# Tuning a nanobody against a Galbibacter lipocalin

The target is a lipocalin family protein from Galbibacter, possibly a single domain of it.

Target sequence: MKRFLFFSLLTLFITFTSCSNDDDGYTPYNQRLIGQWFLTGVTQNGMLTAPDECTSQTYLNFVNLEDVITQSYGKDMNDVCNSTAAEAFKYAVSENLQLVLFDDEEAFNIFDIIDLTGNELTIEDSGNGIQLVFQK

Starting nanobody, numbered sequentially rather than by an antibody scheme: QVQLVESGGGLVQPGGSLRLSCAASGFSLGDYDMYWVRQAPGKGPEWLSHMDPGNGGIKYTDSVKGRFTISRDNAKNTLYLQMNSLKPDDTAVYYCVAQKNFFMTRTYWGQGTQVTVSS

The predicted pose of the binder on its target:
Amino acid sequence: MKRFLFFSLLTLFITFTSCSNDDDGYTPYNQRLIGQWFLTGVTQNGMLTAPDECTSQTYLNFVNLEDVITQSYGKDMNDVCNSTAAEAFKYAVSENLQLVLFDDEEAFNIFDIIDLTGNELTIEDSGNGIQLVFQK
Amino acid sequence: QVQLVESGGGLVQPGGSLRLSCAASGFSLGDYDMYWVRQAPGKGPEWLSHMDPGNGGIKYTDSVKGRFTISRDNAKNTLYLQMNSLKPDDTAVYYCVAQKNFFMTRTYWGQGTQVTVSS
Repeated sequence: MKRFLFFSLLTLFITFTSCSNDDDGYTPYNQRLIGQWFLTGVTQNGMLTAPDECTSQTYLNFVNLEDVITQSYGKDMNDVCNSTAAEAFKYAVSENLQLVLFDDEEAFNIFDIIDLTGNELTIEDSGNGIQLVFQK
Repeated sequence: QVQLVESGGGLVQPGGSLRLSCAASGFSLGDYDMYWVRQAPGKGPEWLSHMDPGNGGIKYTDSVKGRFTISRDNAKNTLYLQMNSLKPDDTAVYYCVAQKNFFMTRTYWGQGTQVTVSS
């Protein structure tokens, strides 16, 4: 007489599936973020402002489900367009709809996701209340 | 190698005072946007105070205006938060935060210091 007892396998897949909700049509935010997004709007104190041609080159590139590349552009005090180096982070979306960019060097950014459509992302930097609008 | 180390947290009774310190290394503190941020249990981060680089302005969120004071000592490369008239609602982990650039750039966080305000 054979007895087959299957032990319970606790994997990240089992725990992770509760966050996906695929059976109800829920799509994980990480998958919806994939792609390159350019800055098209900045709001401060309730005023929407289109960025200039320099600043509008600022982008988020969610290259896969875990990695994001960003590069910031802006004019210096002499009106010359400058940029950061392109910088790589890991990213995650929390249950409270916060986009978190982080690395191993104690650097991370926390934004509130205000809106996400197929071609528009609005996040808020809660440190200064600035909303950033990006488009694919 | 940016590093931020907070200290000065602890247990204090309501109405008490604490002074938090944030020792910075790997950069000149006056060249960065500096913040104090707190996170209470089960809540998101709350940005309390901001100090611009150089001789820049100082801002506070409404919940701490008049009670908390941000300051810095460039010679010691240290940021401070003087907290007066503490309330139980001020219980949180307090973080020193530095930002190098305006958008989509590295924002560095210390490991935090616990402040507990209880009767």

All structures and binding changes here are computational predictions, and none is confirmed by measurement.

## Trial 1: Thr105His and Thr107Lys

Under Thr105His and Thr107Lys, both in the binder's CDR3 loop, the interface with the target is predicted to become stronger. His105 keeps the backbone hydrogen bond that threonine makes to the target's Asn109 and adds contact with the target's Thr84. Lys107 preserves the backbone pairing with the target's Phe108, bonds to Asn109 through its own backbone, and forms a new salt bridge with the target's Asp125. Nearby, the binder's Phe102 gains contact with the target's Tyr73, while its Phe103 loses a backbone hydrogen bond to the target's Ser72.

Placing a long, positive side chain within reach of an aspartate is a plausible source of the gain, though the changes arrive together and neither can take sole credit. Both carry forward into the current lead.

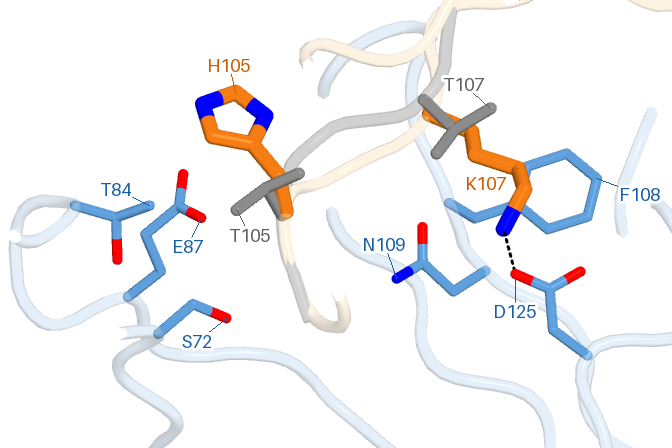
Thr105His and Thr107Lys, with old side chains in gray, new ones in orange and target residues, including Thr84, Phe108, Asn109 and Asp125, in blue. In every panel, a dashed line is a polar contact in that particular model; the text counts only contacts that most of the models share.

## Trial 2: Phe102Tyr and Met104Leu

The predicted effect of Phe102Tyr and Met104Leu on target engagement is an improvement over the current lead. At CDR3 position 102, tyrosine rests against the target's Ser72, Tyr73 and Thr84, as phenylalanine does, but no longer touches Gly74. Leu104 takes over methionine's place against the target's Leu60, Phe111 and Phe134, keeps the backbone hydrogen bond to Ser72, and also touches Thr58.

Leucine is branched and less flexible than methionine, so it may fill this hydrophobic pocket while giving up less freedom of movement. Tyrosine's hydroxyl may suit its more polar surroundings. The separate contributions are unknown, and both changes are kept.

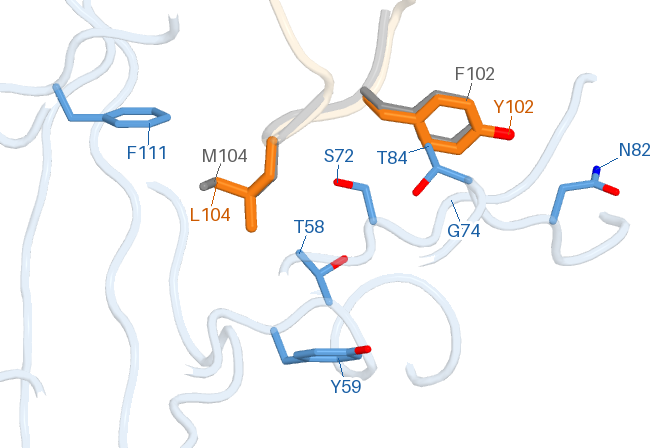
Phe102Tyr and Met104Leu, shown with target residues including Thr58, Ser72, Thr84 and Phe111.

## Trial 3: Phe103Tyr and Arg106Leu

I'd call Phe103Tyr with Arg106Leu a heavy loser for predicted binding. In the current lead, CDR3's Phe103 lies against the target's Leu39, Val42, Thr55, Ile130 and Leu132. Tyrosine keeps these neighbors except Ile130, but brings a hydroxyl into a mostly nonpolar site. Leu106 nestles against a patch that includes the target's Phe89, Leu101 and Phe108, yet it cannot replace arginine's salt bridges to the target's Glu87 and Asp103.

Elsewhere, the binder's Tyr35 and Trp109 gain contacts, while Leu104 loses its bond to the target's Ser72 and His105 leaves Thr84. The added packing apparently fails to make up for the lost polar interactions, although either change could be responsible. Neither is kept.

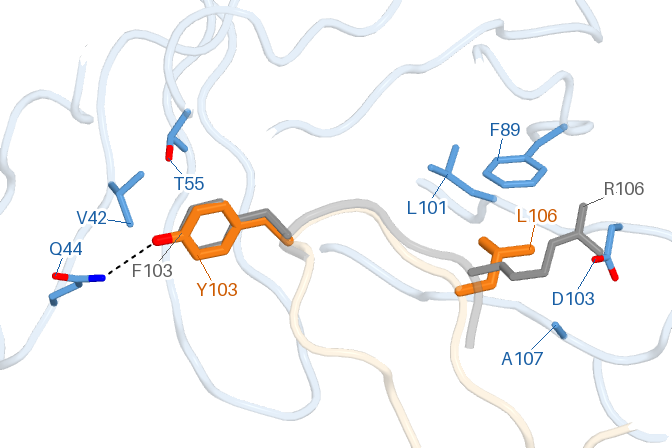
Phe103Tyr and Arg106Leu, shown with target residues including Val42, Thr55, Phe89 and Asp103.

## Trial 4: Lys107Met

Under Lys107Met, the interface is predicted to become much weaker, and the model finds no reliable way to place the binder. Lys107 supplies backbone hydrogen bonds to the target's Phe108 and Asn109, along with the salt bridge to Asp125. Methionine has a similar length and could in principle make the same backbone bonds, but its tip is uncharged.

The starting threonine is also uncharged and does bind in the model, with a hydrogen bond to Asn109. The likely lesson is that this position needs a polar group with a suitable partner. Lysine stays.

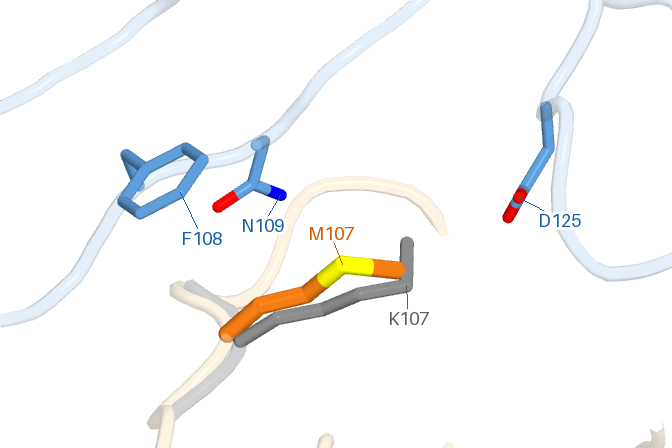
Lys107Met, shown with the target's Phe108, Asn109 and Asp125.

## Trial 5: His105Gly

Predicted target engagement with His105Gly is comparable to that of the current lead. Removing the side chain gives up the contact with the target's Thr84, but the hydrogen bond to Asn109 survives because it comes from the binder's backbone.

Other contacts shift too. The binder's Gln39 touches the target's Phe13, Arg106 leans on the target's Glu87, and Trp109 pairs its backbone with the target's Glu106, while Trp47 loses its hydrogen bond to the target's Ser126. These gains and losses may roughly cancel. Histidine is retained.

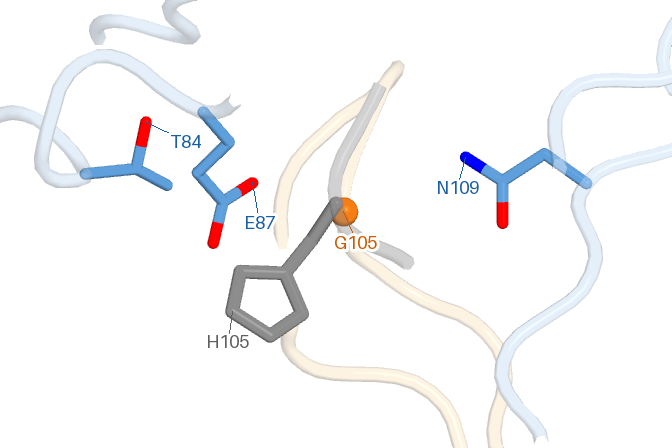
His105Gly, shown with the target's Thr84, Glu87 and Asn109.

## Trial 6: Asn55Asp

I'd call Asn55Asp neutral for predicted binding. This position lies in the binder's CDR2, and neither asparagine nor aspartate makes lasting contact with the target, so the new negative charge has no obvious partner to attract or repel.

The binder's framework residue Trp109 picks up packing and a hydrogen bond with the target's Phe108, but this brings no clear benefit. The change is not adopted.

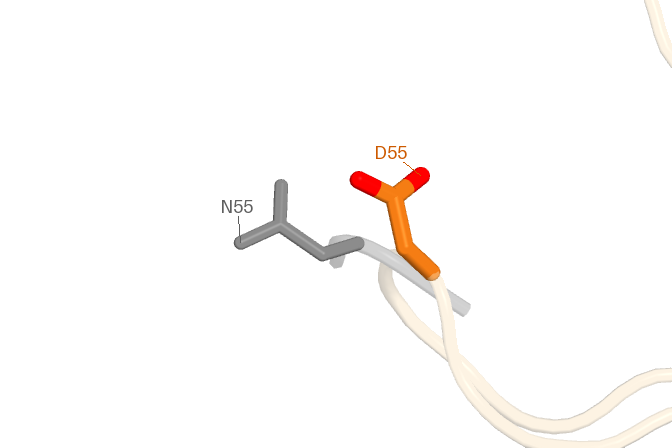
Asn55Asp, with no target residue near enough to be drawn.

## Trial 7: Arg106Tyr

Under Arg106Tyr, the interface is expected to become much weaker, with no dependable bound arrangement. The binder's Arg106 lies against the target's Phe89 while its positive tip pairs with Glu87 and Asp103. Tyrosine could offer a ring to the phenylalanine and a hydrogen bond to a carboxylate, but it cannot balance their charge.

This single change suggests that arginine's charge and reach matter, which also fits the poor result with leucine in trial 3. Arginine stays.

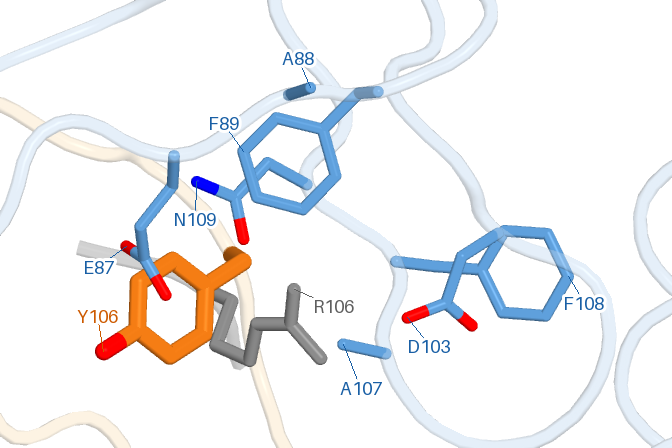
Arg106Tyr laid onto the earlier design's pose, with target residues including Glu87, Phe89 and Asp103.

## Trial 8: Phe103Tyr and Leu104Arg

With Phe103Tyr and Leu104Arg, predicted target engagement falls far below that of the current lead, and the binder's placement becomes uncertain. These neighboring CDR3 positions cover the target's hydrophobic surface, Phe103 around Leu39, Val42 and Leu132, and Leu104 around Leu60, Phe111 and Phe134.

The changes bring a hydroxyl to the first site and a full charge to the second. Burying such groups without partners is costly because they must shed water, which could explain the result. The trial cannot divide the blame, and both are discarded.

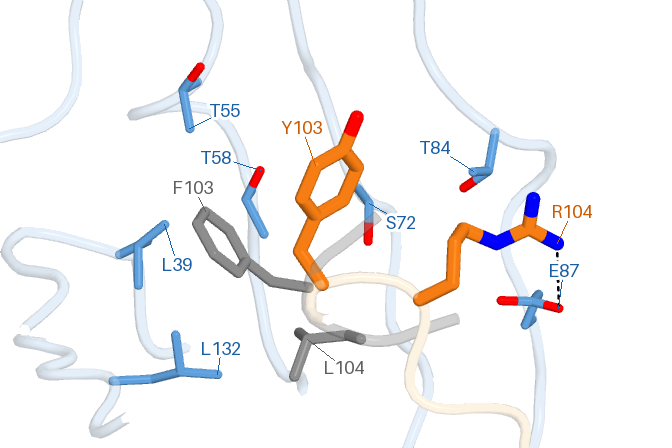
Phe103Tyr and Leu104Arg, shown with target residues including Leu39, Thr58, Ser72 and Leu132.

## Trial 9: Gln99Met and Phe103Met

I'd call Gln99Met with Phe103Met a major loser for predicted binding, and no trustworthy complex emerges. In the current lead, CDR3's Gln99 only grazes the target's Asn109 and Asp125, while Phe103 sits against the hydrophobic patch around Leu132.

Methionine at 99 removes a polar group near the binder's salt bridge to Asp125. At 103 it stays nonpolar but swaps a rigid ring for a flexible chain. Either could unsettle the loop, and neither is carried forward.

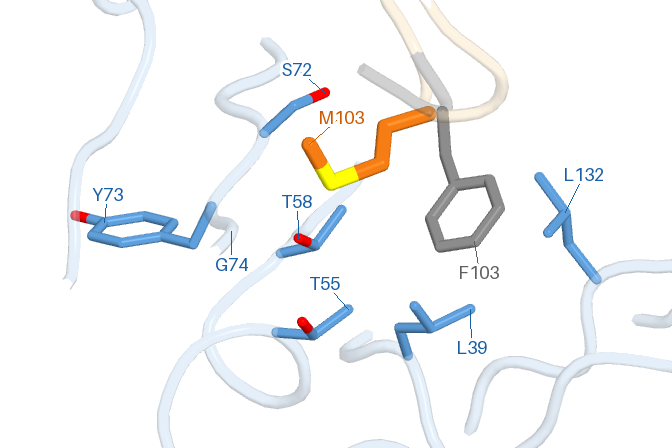
Phe103Met, shown with target residues including Leu39, Thr55 and Leu132.

## Trial 10: Tyr102Gln and His105Trp

Under Tyr102Gln and His105Trp, the interface is predicted to become weaker. Gln102 keeps none of tyrosine's steady contacts with the target's Ser72, Tyr73 and Thr84. Trp105 retains the backbone bond to the target's Asn109 but, despite its size, loses histidine's contact with Thr84.

The effects spread along the loop. The binder's Phe103 loses the target's Ile130, and Leu104 loses Phe111 and its bond to Ser72, although Lys107 engages Asn109 more closely. A ring at 102 and a modest side chain at 105 may help seat their neighbors, but this pair cannot show which matters more. The current lead stands.

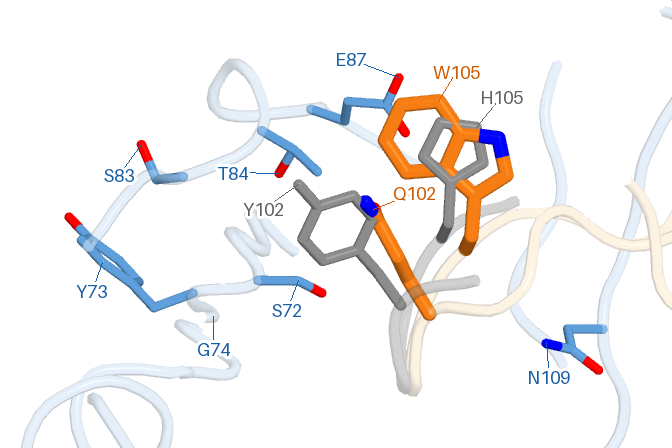
Tyr102Gln and His105Trp, shown with target residues including Ser72, Tyr73, Thr84 and Asn109.

## Trial 11: Tyr108Ser

Tyr108Ser improves predicted target engagement relative to the current lead. Tyr108, at the end of CDR3, touches the target's Ala107 in the starting design but has no steady contact by this stage, and serine has none either. The difference appears next door, where the binder's Trp109 gains a hydrogen bond to the backbone of the target's Phe108.

A smaller side chain may let this stretch settle against the target. The same bond appears without benefit in trial 6, however, so the contacts do not fully explain the gain. Ser108 joins the current lead.

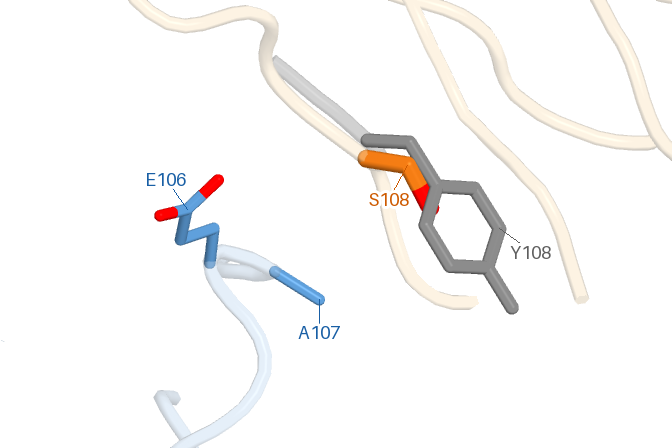
Tyr108Ser, shown with the target's Glu106 and Ala107.

## Trial 12: Phe103Glu and Lys107Asn

I'd call Phe103Glu with Lys107Asn a severe loser for predicted binding, with no credible docked structure. Glutamate brings a negative charge to the position that faces the target's Leu39, Val42, Ile130 and Leu132. Asparagine is polar, but it is shorter than lysine and cannot form the salt bridge with the target's Asp125.

A hydrophobic contact and a charge pair are thus removed together, and either loss might be enough. Both changes are dropped.

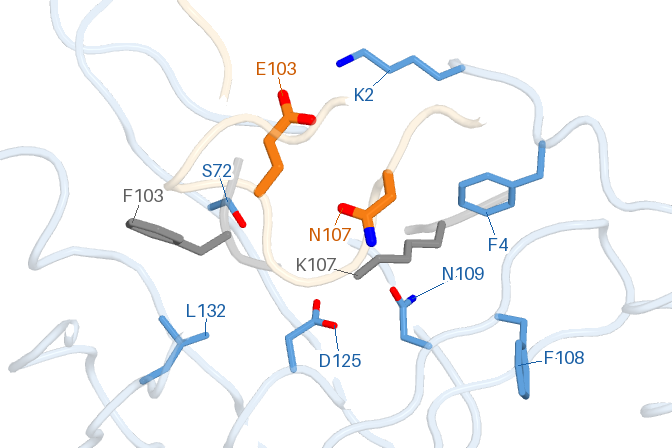
Phe103Glu and Lys107Asn, shown with target residues including Asn109, Asp125 and Leu132.

## Trial 13: Phe103Met and Leu104Phe

Under Phe103Met and Leu104Phe, the interface is predicted to become much weaker, and the model cannot settle on a binding position. In the current lead, Phe103 covers the patch around the target's Leu132, and Leu104 fits among Thr58, Leu60, Thr70, Phe111 and Phe134.

Both replacements are hydrophobic, so shape is a likelier problem than polarity. A phenyl ring may crowd the pocket at 104, which accepts leucine and methionine, but Phe103Met also features in trial 9 and could be the cause by itself. Neither is kept.

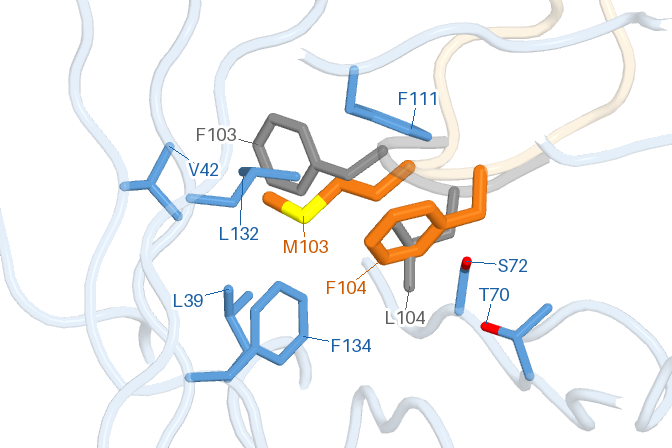
Phe103Met and Leu104Phe, shown with target residues including Val42, Thr70, Phe111, Leu132 and Phe134.

## Trial 14: Lys107Met

Lys107Met, now made in the presence of Ser108, sharply reduces predicted target engagement and again leaves the complex poorly defined. Here lysine makes a backbone hydrogen bond to the target's Asn109 and the salt bridge to Asp125, and methionine has no charge to offer that aspartate.

The agreement with trial 4 strengthens the inference that a nonpolar side chain is a poor match for this site. Lysine remains.

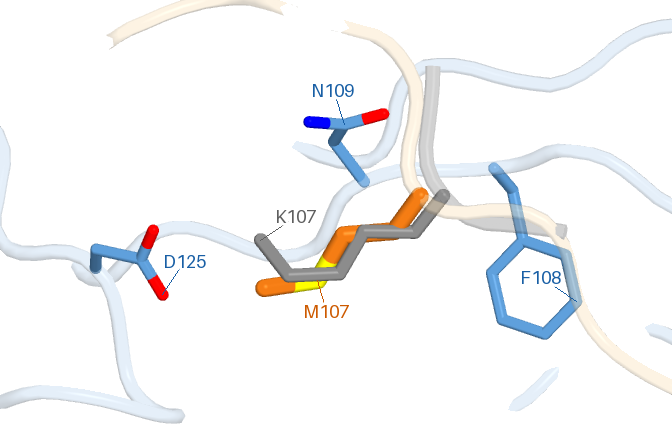
Lys107Met, shown beside the target's Phe108, Asn109 and Asp125.

## Trial 15: His105Gly

I'd call His105Gly, made this time alongside Ser108, a loser for predicted binding. As in trial 5, glycine keeps the backbone bond to the target's Asn109 and gives up the contact with Thr84. This time no new contacts appear elsewhere to offset the loss, and glycine may also loosen the loop.

A change that looks harmless in one design can therefore carry a cost in a close relative. Histidine stays.

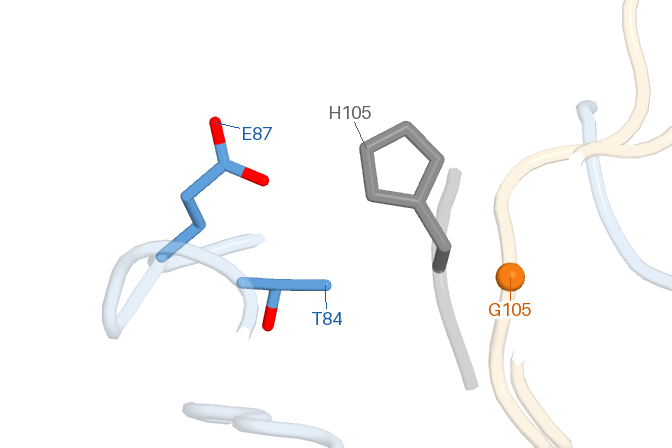
His105Gly, shown with the target's Thr84 and Glu87.

## Trial 16: Phe103Leu

Under Phe103Leu, the interface with the target is predicted to become stronger. The smaller side chain keeps contact with the target's Leu132 but lets go of Leu39, Val42, Thr55 and Ile130. Meanwhile, the binder's Trp109 gains contact with the target's Ile110.

The local contacts do not explain the improvement. One possibility is that a compact, branched side chain keeps the site nonpolar while letting the rest of the loop sit more comfortably. Leu103 enters the current lead.

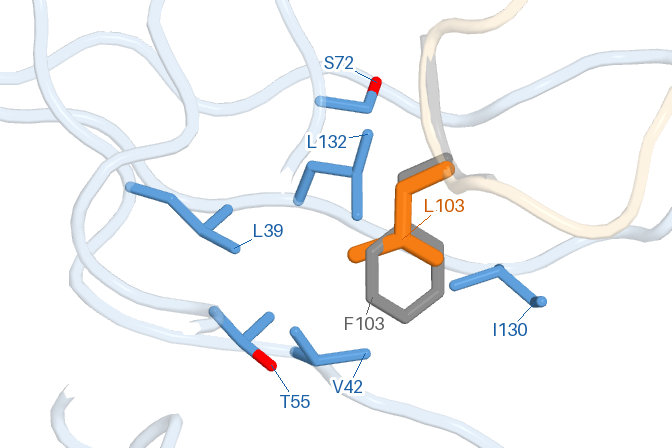
Phe103Leu, shown with target residues including Leu39, Val42, Thr55, Ile130 and Leu132.

## Trial 17: Leu103Met

With Leu103Met, predicted target engagement drops far below that of the current lead. Methionine keeps the contact with the target's Leu132 and reaches Leu39, Val42 and Thr55 again, so touching more of the target is evidently not enough.

Phenylalanine and leucine both branch at the gamma carbon and are less flexible than methionine, which may be what this position rewards. Isolated here, methionine also becomes a plausible contributor to the losses in trials 9 and 13. Leucine is retained.

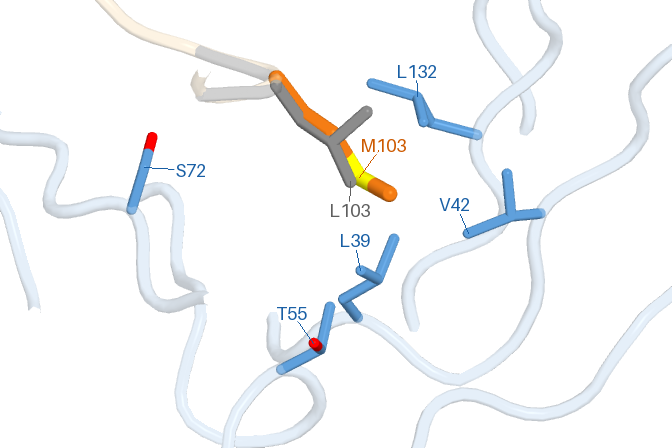
Leu103Met, shown with target residues including Leu39, Val42, Thr55 and Leu132.

## The resulting design

The best design overall is the one from trial 16, carrying Phe102Tyr, Phe103Leu, Met104Leu, Thr105His, Thr107Lys and Tyr108Ser. It is predicted to bind far better than the starting nanobody, and its interface is modelled with confidence.

Final sequence: QVQLVESGGGLVQPGGSLRLSCAASGFSLGDYDMYWVRQAPGKGPEWLSHMDPGNGGIKYTDSVKGRFTISRDNAKNTLYLQMNSLKPDDTAVYYCVAQKNYLLHRKSWGQGTQVTVSS

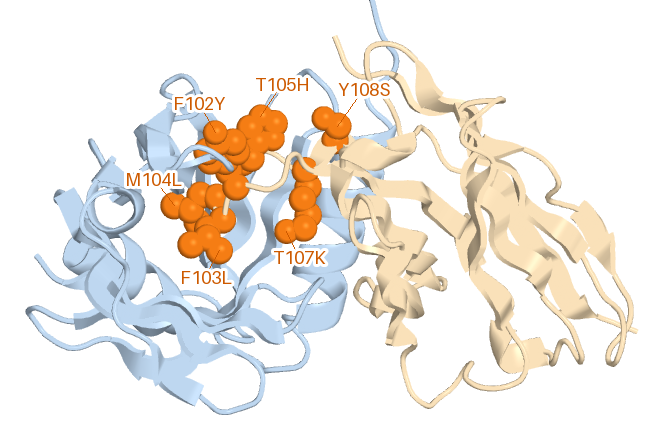
The whole final complex, with the target in pale blue, the binder in pale orange and side chains that differ from the start as orange spheres.

## What this target wants from a binder

The predictions favor a CDR3 that combines close hydrophobic fit with well-placed positive charges. Binder position 103 does best with leucine against the target's Leu132, with phenylalanine second. Position 104 suits leucine in the pocket formed by the target's Leu60, Phe111 and Phe134. Arginine at 106 serves the target's Glu87 and Asp103, and lysine at 107 serves Asp125, while the loop's backbone bonds to the target's Ser72, Phe108 and Asn109.

Around this core, the predictions favor an aromatic ring at 102, histidine at 105 against the target's Thr84, and a small serine at 108. The binder's Tyr35 and Trp47 support the interface at the target's Ser126 to Asn128 loop, and Trp109 does so at the target's Phe108 and Ile110, although no trial varies them.

The clearest things to avoid are methionine at 103 or 107 and tyrosine in place of Arg106, with glycine at 105 a lesser risk. Polar or charged groups at 103 and 104, a ring at 104 and leucine at 106 also look unfavorable, though they appear only in paired changes. Throughout, the predictions favor a side chain whose shape and charge match its site over one that simply touches more of the target.